# Designing a nanobody against a ferritin-like diiron protein

The target is a ferritin-like diiron domain-containing protein from Gammaproteobacteria. The site is a mostly helical surface, bordered by loops, that mixes charged and hydrophobic side chains.

Target sequence: MNTTFKTLENLLHNAIDIHHRAGLLYRSLATSTTDERCHMLLDEMAGKEDQMATLIKEFAERAQPRILNTYLQYTLEENPEDVIAAAAPEGAVTITEIGELGQKLHSYQIGLMEGALREVASGEACELLQDILQLEKAEGRAFTRRADSVYGM

Starting binder, a 125-residue nanobody (VHH): QVQLVESGGGSVQAGGSLRLSCAASGNIFGVFVMGWFRQGPGKEREGVASISTYSGFTYYTDSVKGRFTISQDNAKNTIYLQMNSLKPEDTAMYFCAGSRRLWGDSWTPEDIDYWGRGTQVTVSS

This is the structural model for those sequences.
Amino acid sequence: MNTTFKTLENLLHNAIDIHHRAGLLYRSLATSTTDERCHMLLDEMAGKEDQMATLIKEFAERAQPRILNTYLQYTLEENPEDVIAAAAPEGAVTITEIGELGQKLHSYQIGLMEGALREVASGEACELLQDILQLEKAEGRAFTRRADSVYGM
Amino acid sequence: QVQLVESGGGSVQAGGSLRLSCAASGNIFGVFVMGWFRQGPGKEREGVASISTYSGFTYYTDSVKGRFTISQDNAKNTIYLQMNSLKPEDTAMYFCAGSRRLWGDSWTPEDIDYWGRGTQVTVSS
């Protein structure tokens, strides 16, 4: 059954939870790997997920209740649990597989915000979502540059 | 595997209060949402309240809003349902439930991955 978000607040809380679960996955993989580069990259990725979850929480906490109650009626095409499960590597992880995992989960998170924006025509709710989307995109670009230069990806 | 154990059920007169507890144990990593369902005599099981275990987002069915409060203690992996101003219509078997899915607009049995055994709540007129 696919998740439907009725309000902006509902969407933001689920976005926070998605970032949290991505961070838990990365930490789980970091615990099980013996490759120091993989461990370091996964720890960094987990920290960035926590950071993004905190930022979205701050946006939600600062928003007026009127904005948070904005009606969306947005149904996901894929539930994040299924995306996370499908993206998880089988067996020992390589630096390349970690990069692919990060890119896949990040693209999903961007898609979540873009989908919500299609349901909100204008106003303060739209501006809030655009701010969050820009932070997501900036994080994705920073990850790509770092992965290329530091970890040989 | 996840085990959910409820406690706190009982009999109370209309207007009274009860507090239900549900302790979760096992591999709870995948449990994203926890909450309560109830099934009254001759009725289908219905969602009552739920809470997102990380973000703390809560949902309540309309008939309990303002009277019931769901909360959690993550250190103990336990959720609670404070039930105030109880009515005879609240009489039901109350089930703790856990889900690995996000959800936005409803709390239905189809979303549930783990069920507790239930605790009886009886409200007399």

Numbering is sequential along each chain and follows no antibody scheme. All structures and binding outcomes here come from computation, and none has been measured.

At the start, F29 and F32 in the binder's CDR1 loop rest on target L24 and R21, respectively. In CDR2, Y54, S55 and F57 lie along the target from E9 to H20. In CDR3, R100 makes a backbone hydrogen bond with target R21, L102 meets I18 and P80, and D105 touches K6. Each round makes one or more substitutions in the template, the best design so far.

Round 1. Y54L is predicted to bind more tightly and becomes the template. The CDR2 tyrosine lies against target I16 and H20, whereas leucine meets H20 and R21. Binder F57 picks up I16 and G104 gains a backbone hydrogen bond with target N10, while S55 loses its packing against H13 and its backbone bond with D17. The smaller side chain may let the loops settle differently.

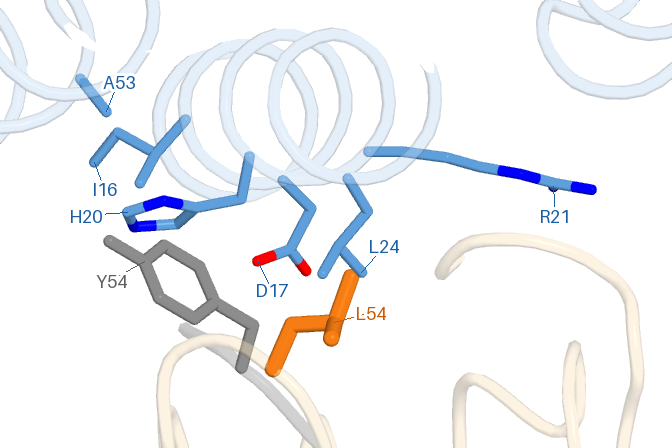
Y54L near target I16, H20 and R21, with the old side chain gray, the new one orange and target residues blue. Only one of the repeated predictions is pictured each time, with dashes for its possible hydrogen bonds; some don't hold up in repeat predictions, and the text doesn't count them.

Round 2. F57R is expected to be a much weaker binder. In the template, this CDR2 ring sits against H13, I16 and the target's own K57. The variant has no reliable pose, but a plausible inference is that arginine covers I16 poorly and brings a positive charge close to the lysine.

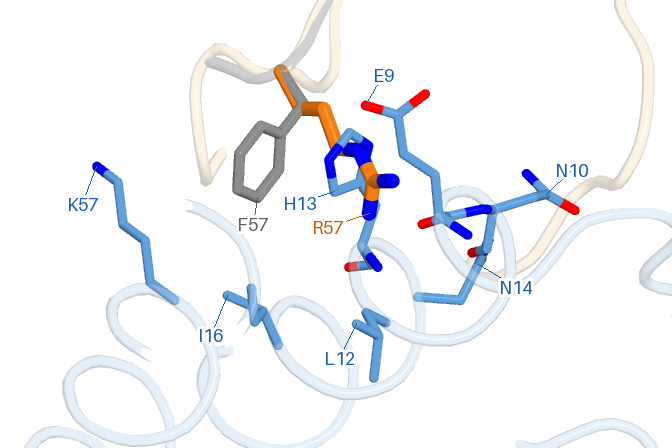
F57R laid onto the earlier pose, near target H13, I16 and K57.

Round 3. With F32H and S52L together, the nanobody is predicted to bind far more weakly. F32 in CDR1 leans on target R21, and S52 in CDR2 hydrogen-bonds to target D17, which a leucine side chain cannot do. The new contacts are uncertain, and this round cannot divide the blame between the substitutions.

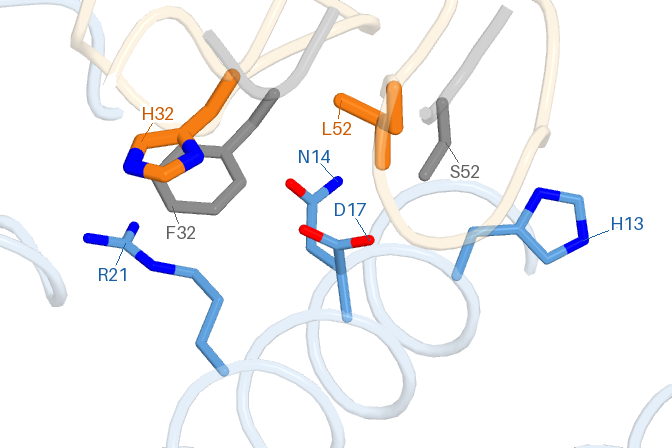
F32H and S52L with target H13, N14, D17 and R21.

Round 4. L54Y, S106E and T108V give what is expected to be a much weaker binder. Leucine 54, which touches target H20 and R21, reverts to tyrosine, while neither CDR3 position, 106 or 108, has a steady target contact to lose. Undoing round 1 may contribute, as may a change in the charge or shape of CDR3, but no dependable pose is available to check either idea.

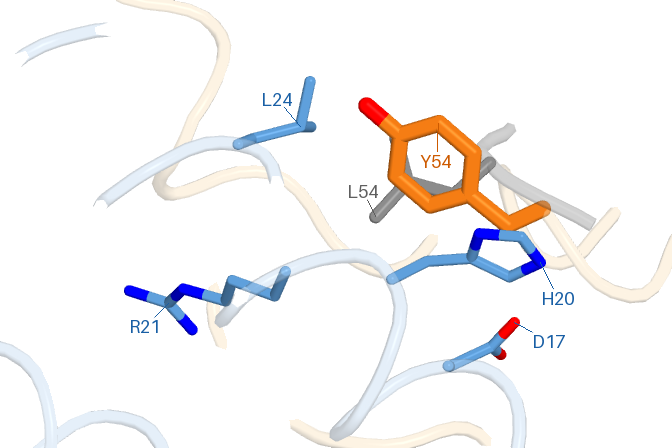
L54Y beside target D17, H20, R21 and L24.

Round 5. F32H alone is predicted to bind more weakly. Histidine is smaller and more polar than phenylalanine and may pack less well against target R21 in this template, although its placement is unresolved. The loss is milder than in round 3, suggesting that S52L adds to the cost there.

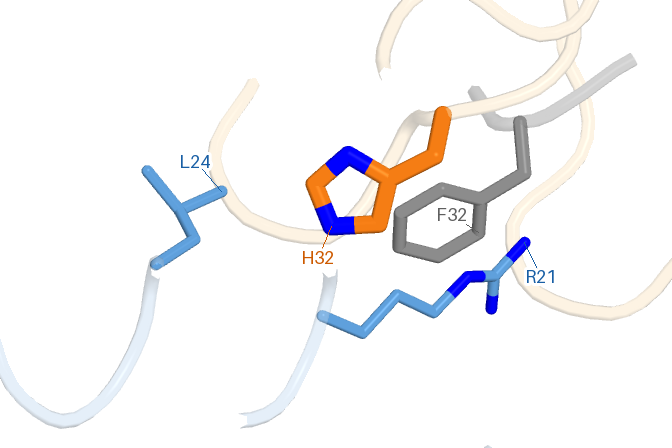
F32H near target R21 and L24.

Round 6. The pair L54D and L102G is predicted to bind much more weakly. Both substitutions remove a leucine from the interface, one against target H20 and R21, the other against the hydrophobic I18 and P80. Aspartate may be repelled by nearby target D17, and glycine leaves no side chain for packing. The variant cannot be placed with confidence, and either change could be responsible.

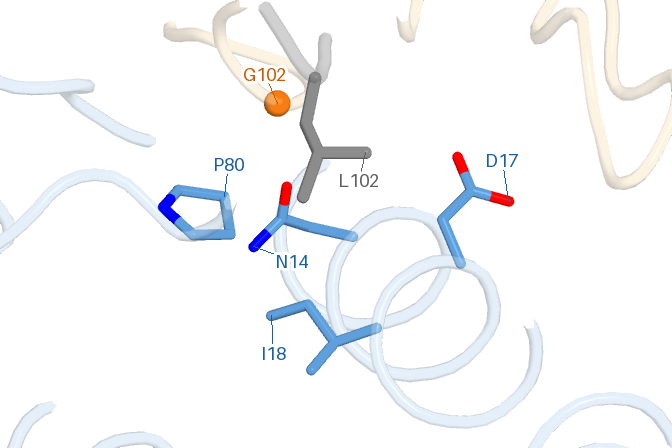
L102G with target N14, D17, I18 and P80.

Round 7. R100L is expected to make a weaker binder. This CDR3 arginine only grazes target R21 in the template, and the variant has no trustworthy pose, so the contacts do not explain the loss.

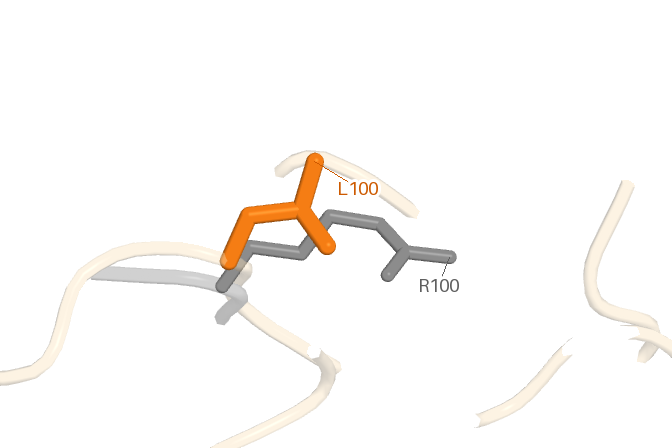
R100L, with no target residue close enough to be drawn.

Round 8. Combining T53R, L54Y and W103L gives a design predicted to bind more tightly, and all three enter the template. Position 53 in CDR2 has no steady target contact before or after. Y54 keeps target H20, gives up R21, and meets D17 through both packing and a backbone hydrogen bond. In CDR3, L103 loses tryptophan's contact with target H13 but keeps the backbone bond with N14 and adds one with N10. Elsewhere, binder F32 gains D17 and P80, S55 regains H13, and F57 loses I16. No single substitution can take the credit, and L54Y has now appeared in both a loss and a gain.

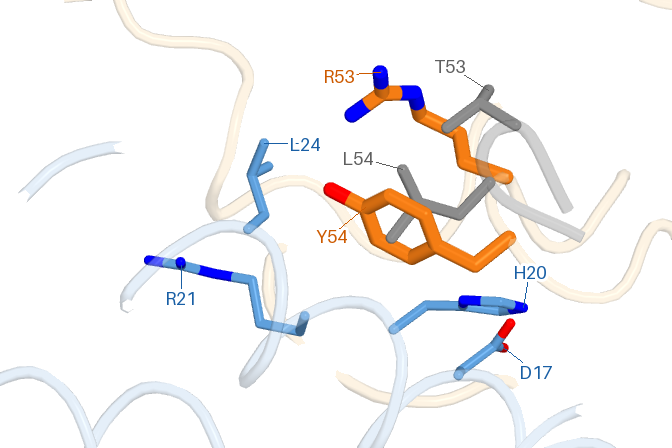
L54Y and T53R with target D17, H20, R21 and L24.

Round 9. S52L is expected to be a stronger binder and is carried forward. In this template the serine only brushes target D17, whereas leucine packs against H13, N14 and D17. Binder Y54 adds R21, F57 recovers I16, S55 shifts its packing from H13 and I16 to D17, and F32 loses D17. Compare round 3, where the serine has a hydrogen bond to give up. With that bond already absent, leucine probably adds buried surface at little cost.

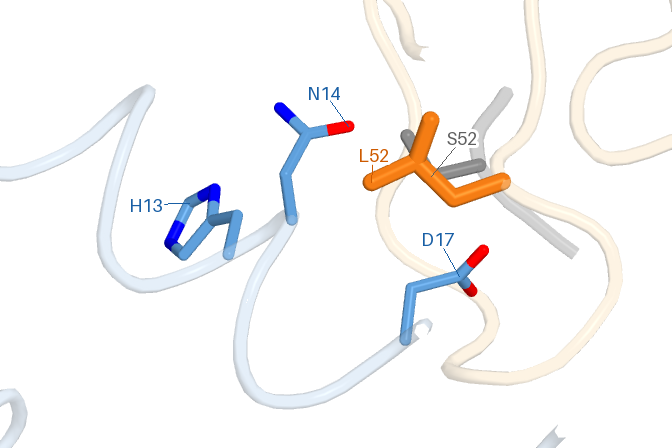
S52L beside target H13, N14 and D17.

Round 10. With F57N, the design is predicted to bind far more weakly. The phenylalanine covers target H13 and I16, and a short polar amide probably cannot do the same, though the variant's pose is uncertain. Together with round 2, this suggests that position 57 needs a broad nonpolar surface.

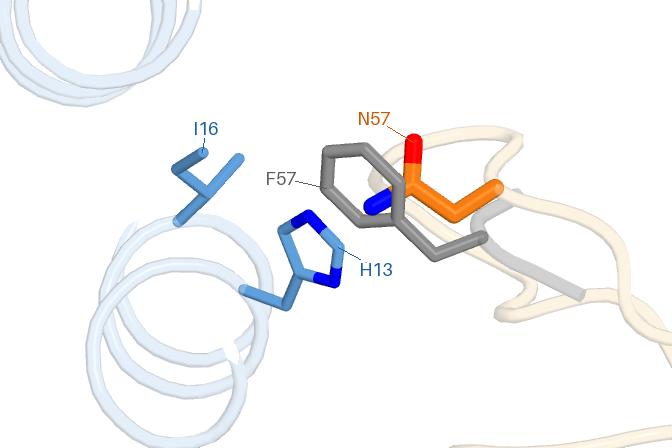
F57N near target H13 and I16.

Round 11. F32H with L103Y is predicted to bind more tightly, and both join the template. F32 packs against target I18, R21, P80 and E81. Histidine keeps R21 and E81 and forms hydrogen bonds to D17 and E81, using ring nitrogens that phenylalanine lacks. Y103 retains the backbone bonds with target N10 and N14. In round 5, position 32 starts out touching only R21, so the intervening substitutions may have brought the two acids within reach. That remains an inference, since L103Y could also contribute.

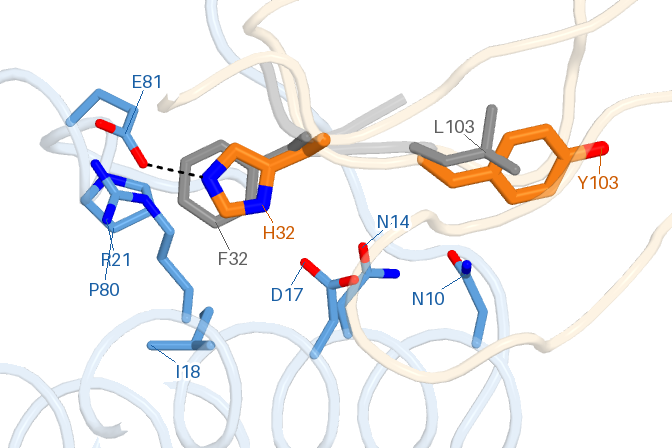
F32H and L103Y with target N10, N14, D17, R21 and E81.

Round 12. H32K is expected to give a much weaker binder. The histidine bridges target D17 and E81 while resting on R21, and no reliable pose emerges with lysine. A positive charge might seem to suit two acids, but a flexible chain ending in one amine probably cannot reproduce the ring's geometry, and R21 may repel it.

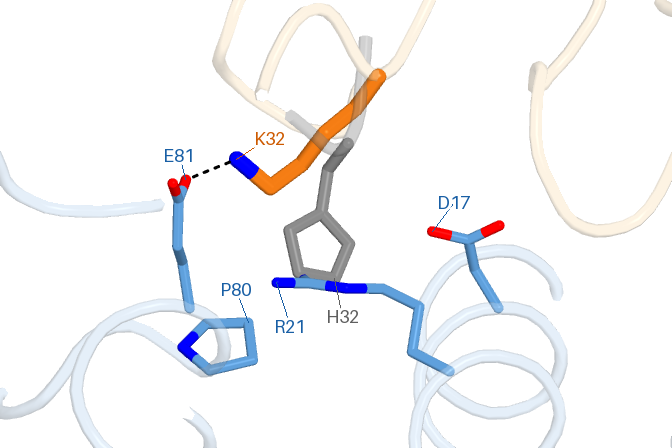
H32K among target D17, R21, P80 and E81.

Round 13. Y54F is predicted to bind much more weakly. Only a hydroxyl is removed, and phenylalanine keeps the backbone bond with target D17 and the packing against D17, H20, R21 and L24. Next door, binder S55 trades its contact with I16 for a hydrogen bond to D17. These small differences do not account for so large a loss.

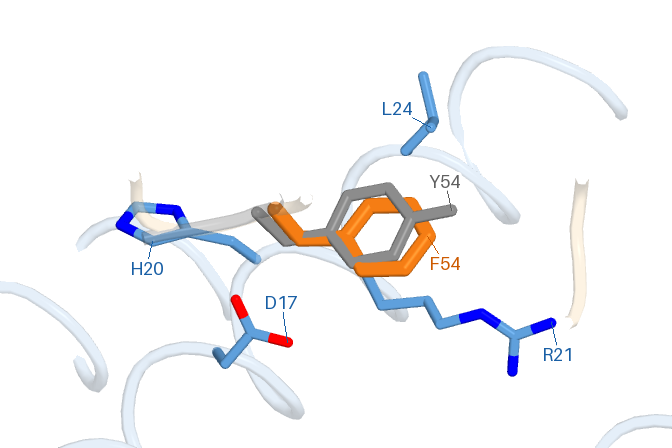
Y54F beside target D17, H20, R21 and L24.

Round 14. F29Y is predicted to bind about as tightly as the template, which stays unchanged. Either ring at this CDR1 position rests on target L24. The variant adds backbone hydrogen bonds between Y29 and target R21 and between G104 and target N10, so extra bonds in a model need not bring a net gain.

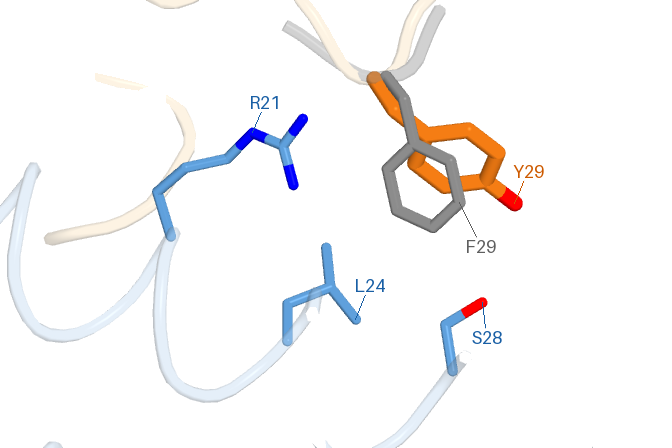
F29Y near target R21, L24 and S28.

Round 15. A far weaker binder is expected from S55D. This CDR2 serine is tucked against target I16 and D17. The variant's contacts are unresolved, but a carboxylate would probably sit badly between a hydrophobic side chain and another acid.

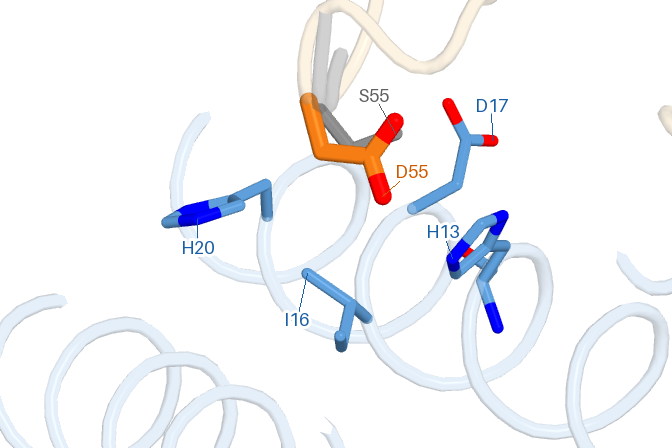
S55D laid onto the earlier pose, near target H13, I16, D17 and H20.

Round 16. L52N, R53E and Y103G together are predicted to bind much more weakly. Asparagine replaces the leucine lying against target H13, N14 and D17. Glutamate reverses the charge of an arginine that lightly touches D17, and glycine may loosen the stretch of CDR3 bonded to target N10 and N14. Each is a plausible cost, but the pose is uncertain and their effects cannot be separated.

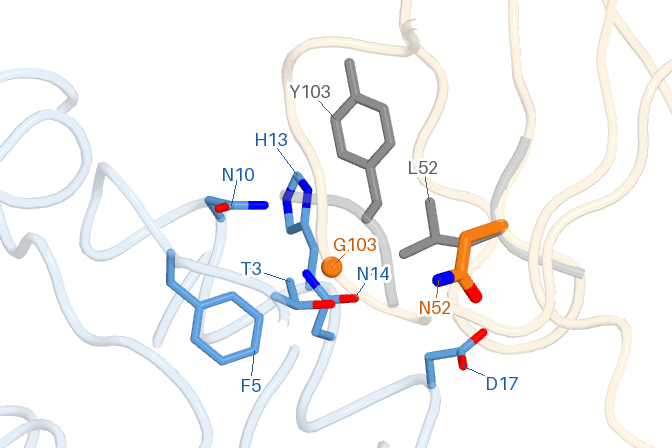
Y103G and L52N laid onto the earlier pose, near target N10, H13, N14 and D17.

Round 17. S55W is expected to be a much weaker binder. The largest side chain replaces a small one that fits against target I16 and D17, and no convincing pose results. Crowding is a likely cause. With round 15, this suggests that the position suits a small, uncharged residue.

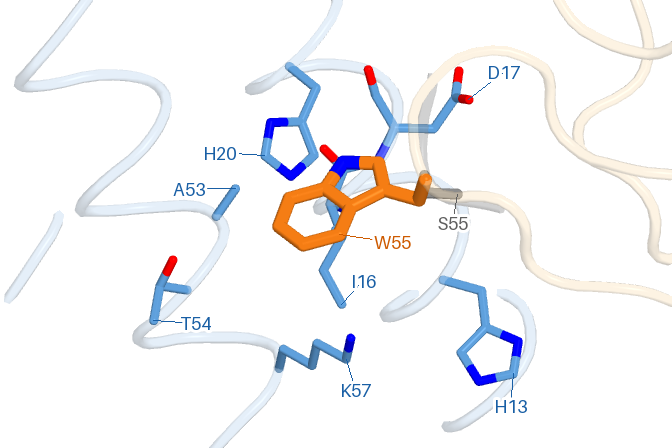
S55W laid onto the earlier pose, near target H13, I16, D17 and H20.

The best design is the template from round 11. It differs from the start by F32H, S52L, T53R and W103Y, with position 54 back to its original tyrosine. It is predicted to bind far more tightly than the starting nanobody, and its interface is modelled with confidence.

Final sequence: QVQLVESGGGSVQAGGSLRLSCAASGNIFGVHVMGWFRQGPGKEREGVASILRYSGFTYYTDSVKGRFTISQDNAKNTIYLQMNSLKPEDTAMYFCAGSRRLYGDSWTPEDIDYWGRGTQVTVSS

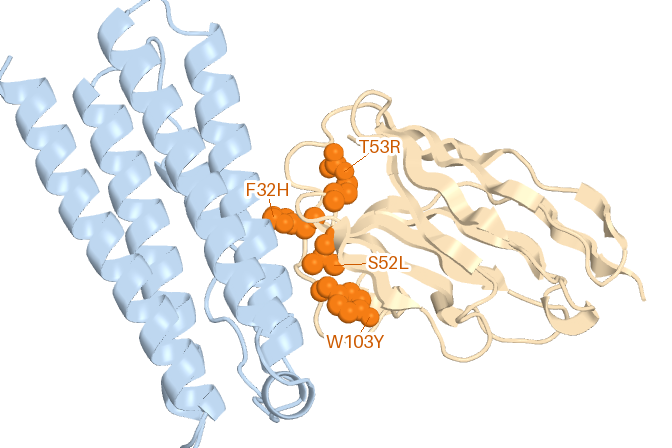
The whole final complex, with the target pale blue, the binder pale orange and the side chains that differ from the start as orange spheres.

Against this target, the predictions favor a CDR2 that lies closely along the helix from H13 to L24, surrounding D17. In the final setting, that means leucine at 52, tyrosine at 54, a small neutral serine at 55 and a nonpolar ring at 57, with binder Y59 hydrogen-bonded to H13. In CDR1, they favor histidine at 32 to bridge target D17 and E81, and accept either phenylalanine or tyrosine at 29 over L24.

CDR3 carries the rest of the modelled interface. Its hydrophobic L102 sits among target T3, F5, N14, I18, L76 and P80, while backbone hydrogen bonds link binder R100 to N79, L102 to T3, and Y103 to N10 and N14. R53 and Y103 arrive alongside other substitutions, so their individual value is unknown.

The predictions disfavor arginine or asparagine at 57, an acid or a bulky ring at 55, lysine at 32, phenylalanine at 54 and leucine at 100. They also depend on context: H32 and L52 are favored only after other loop positions have changed, so a substitution that fares poorly in one template can be worth trying again in another.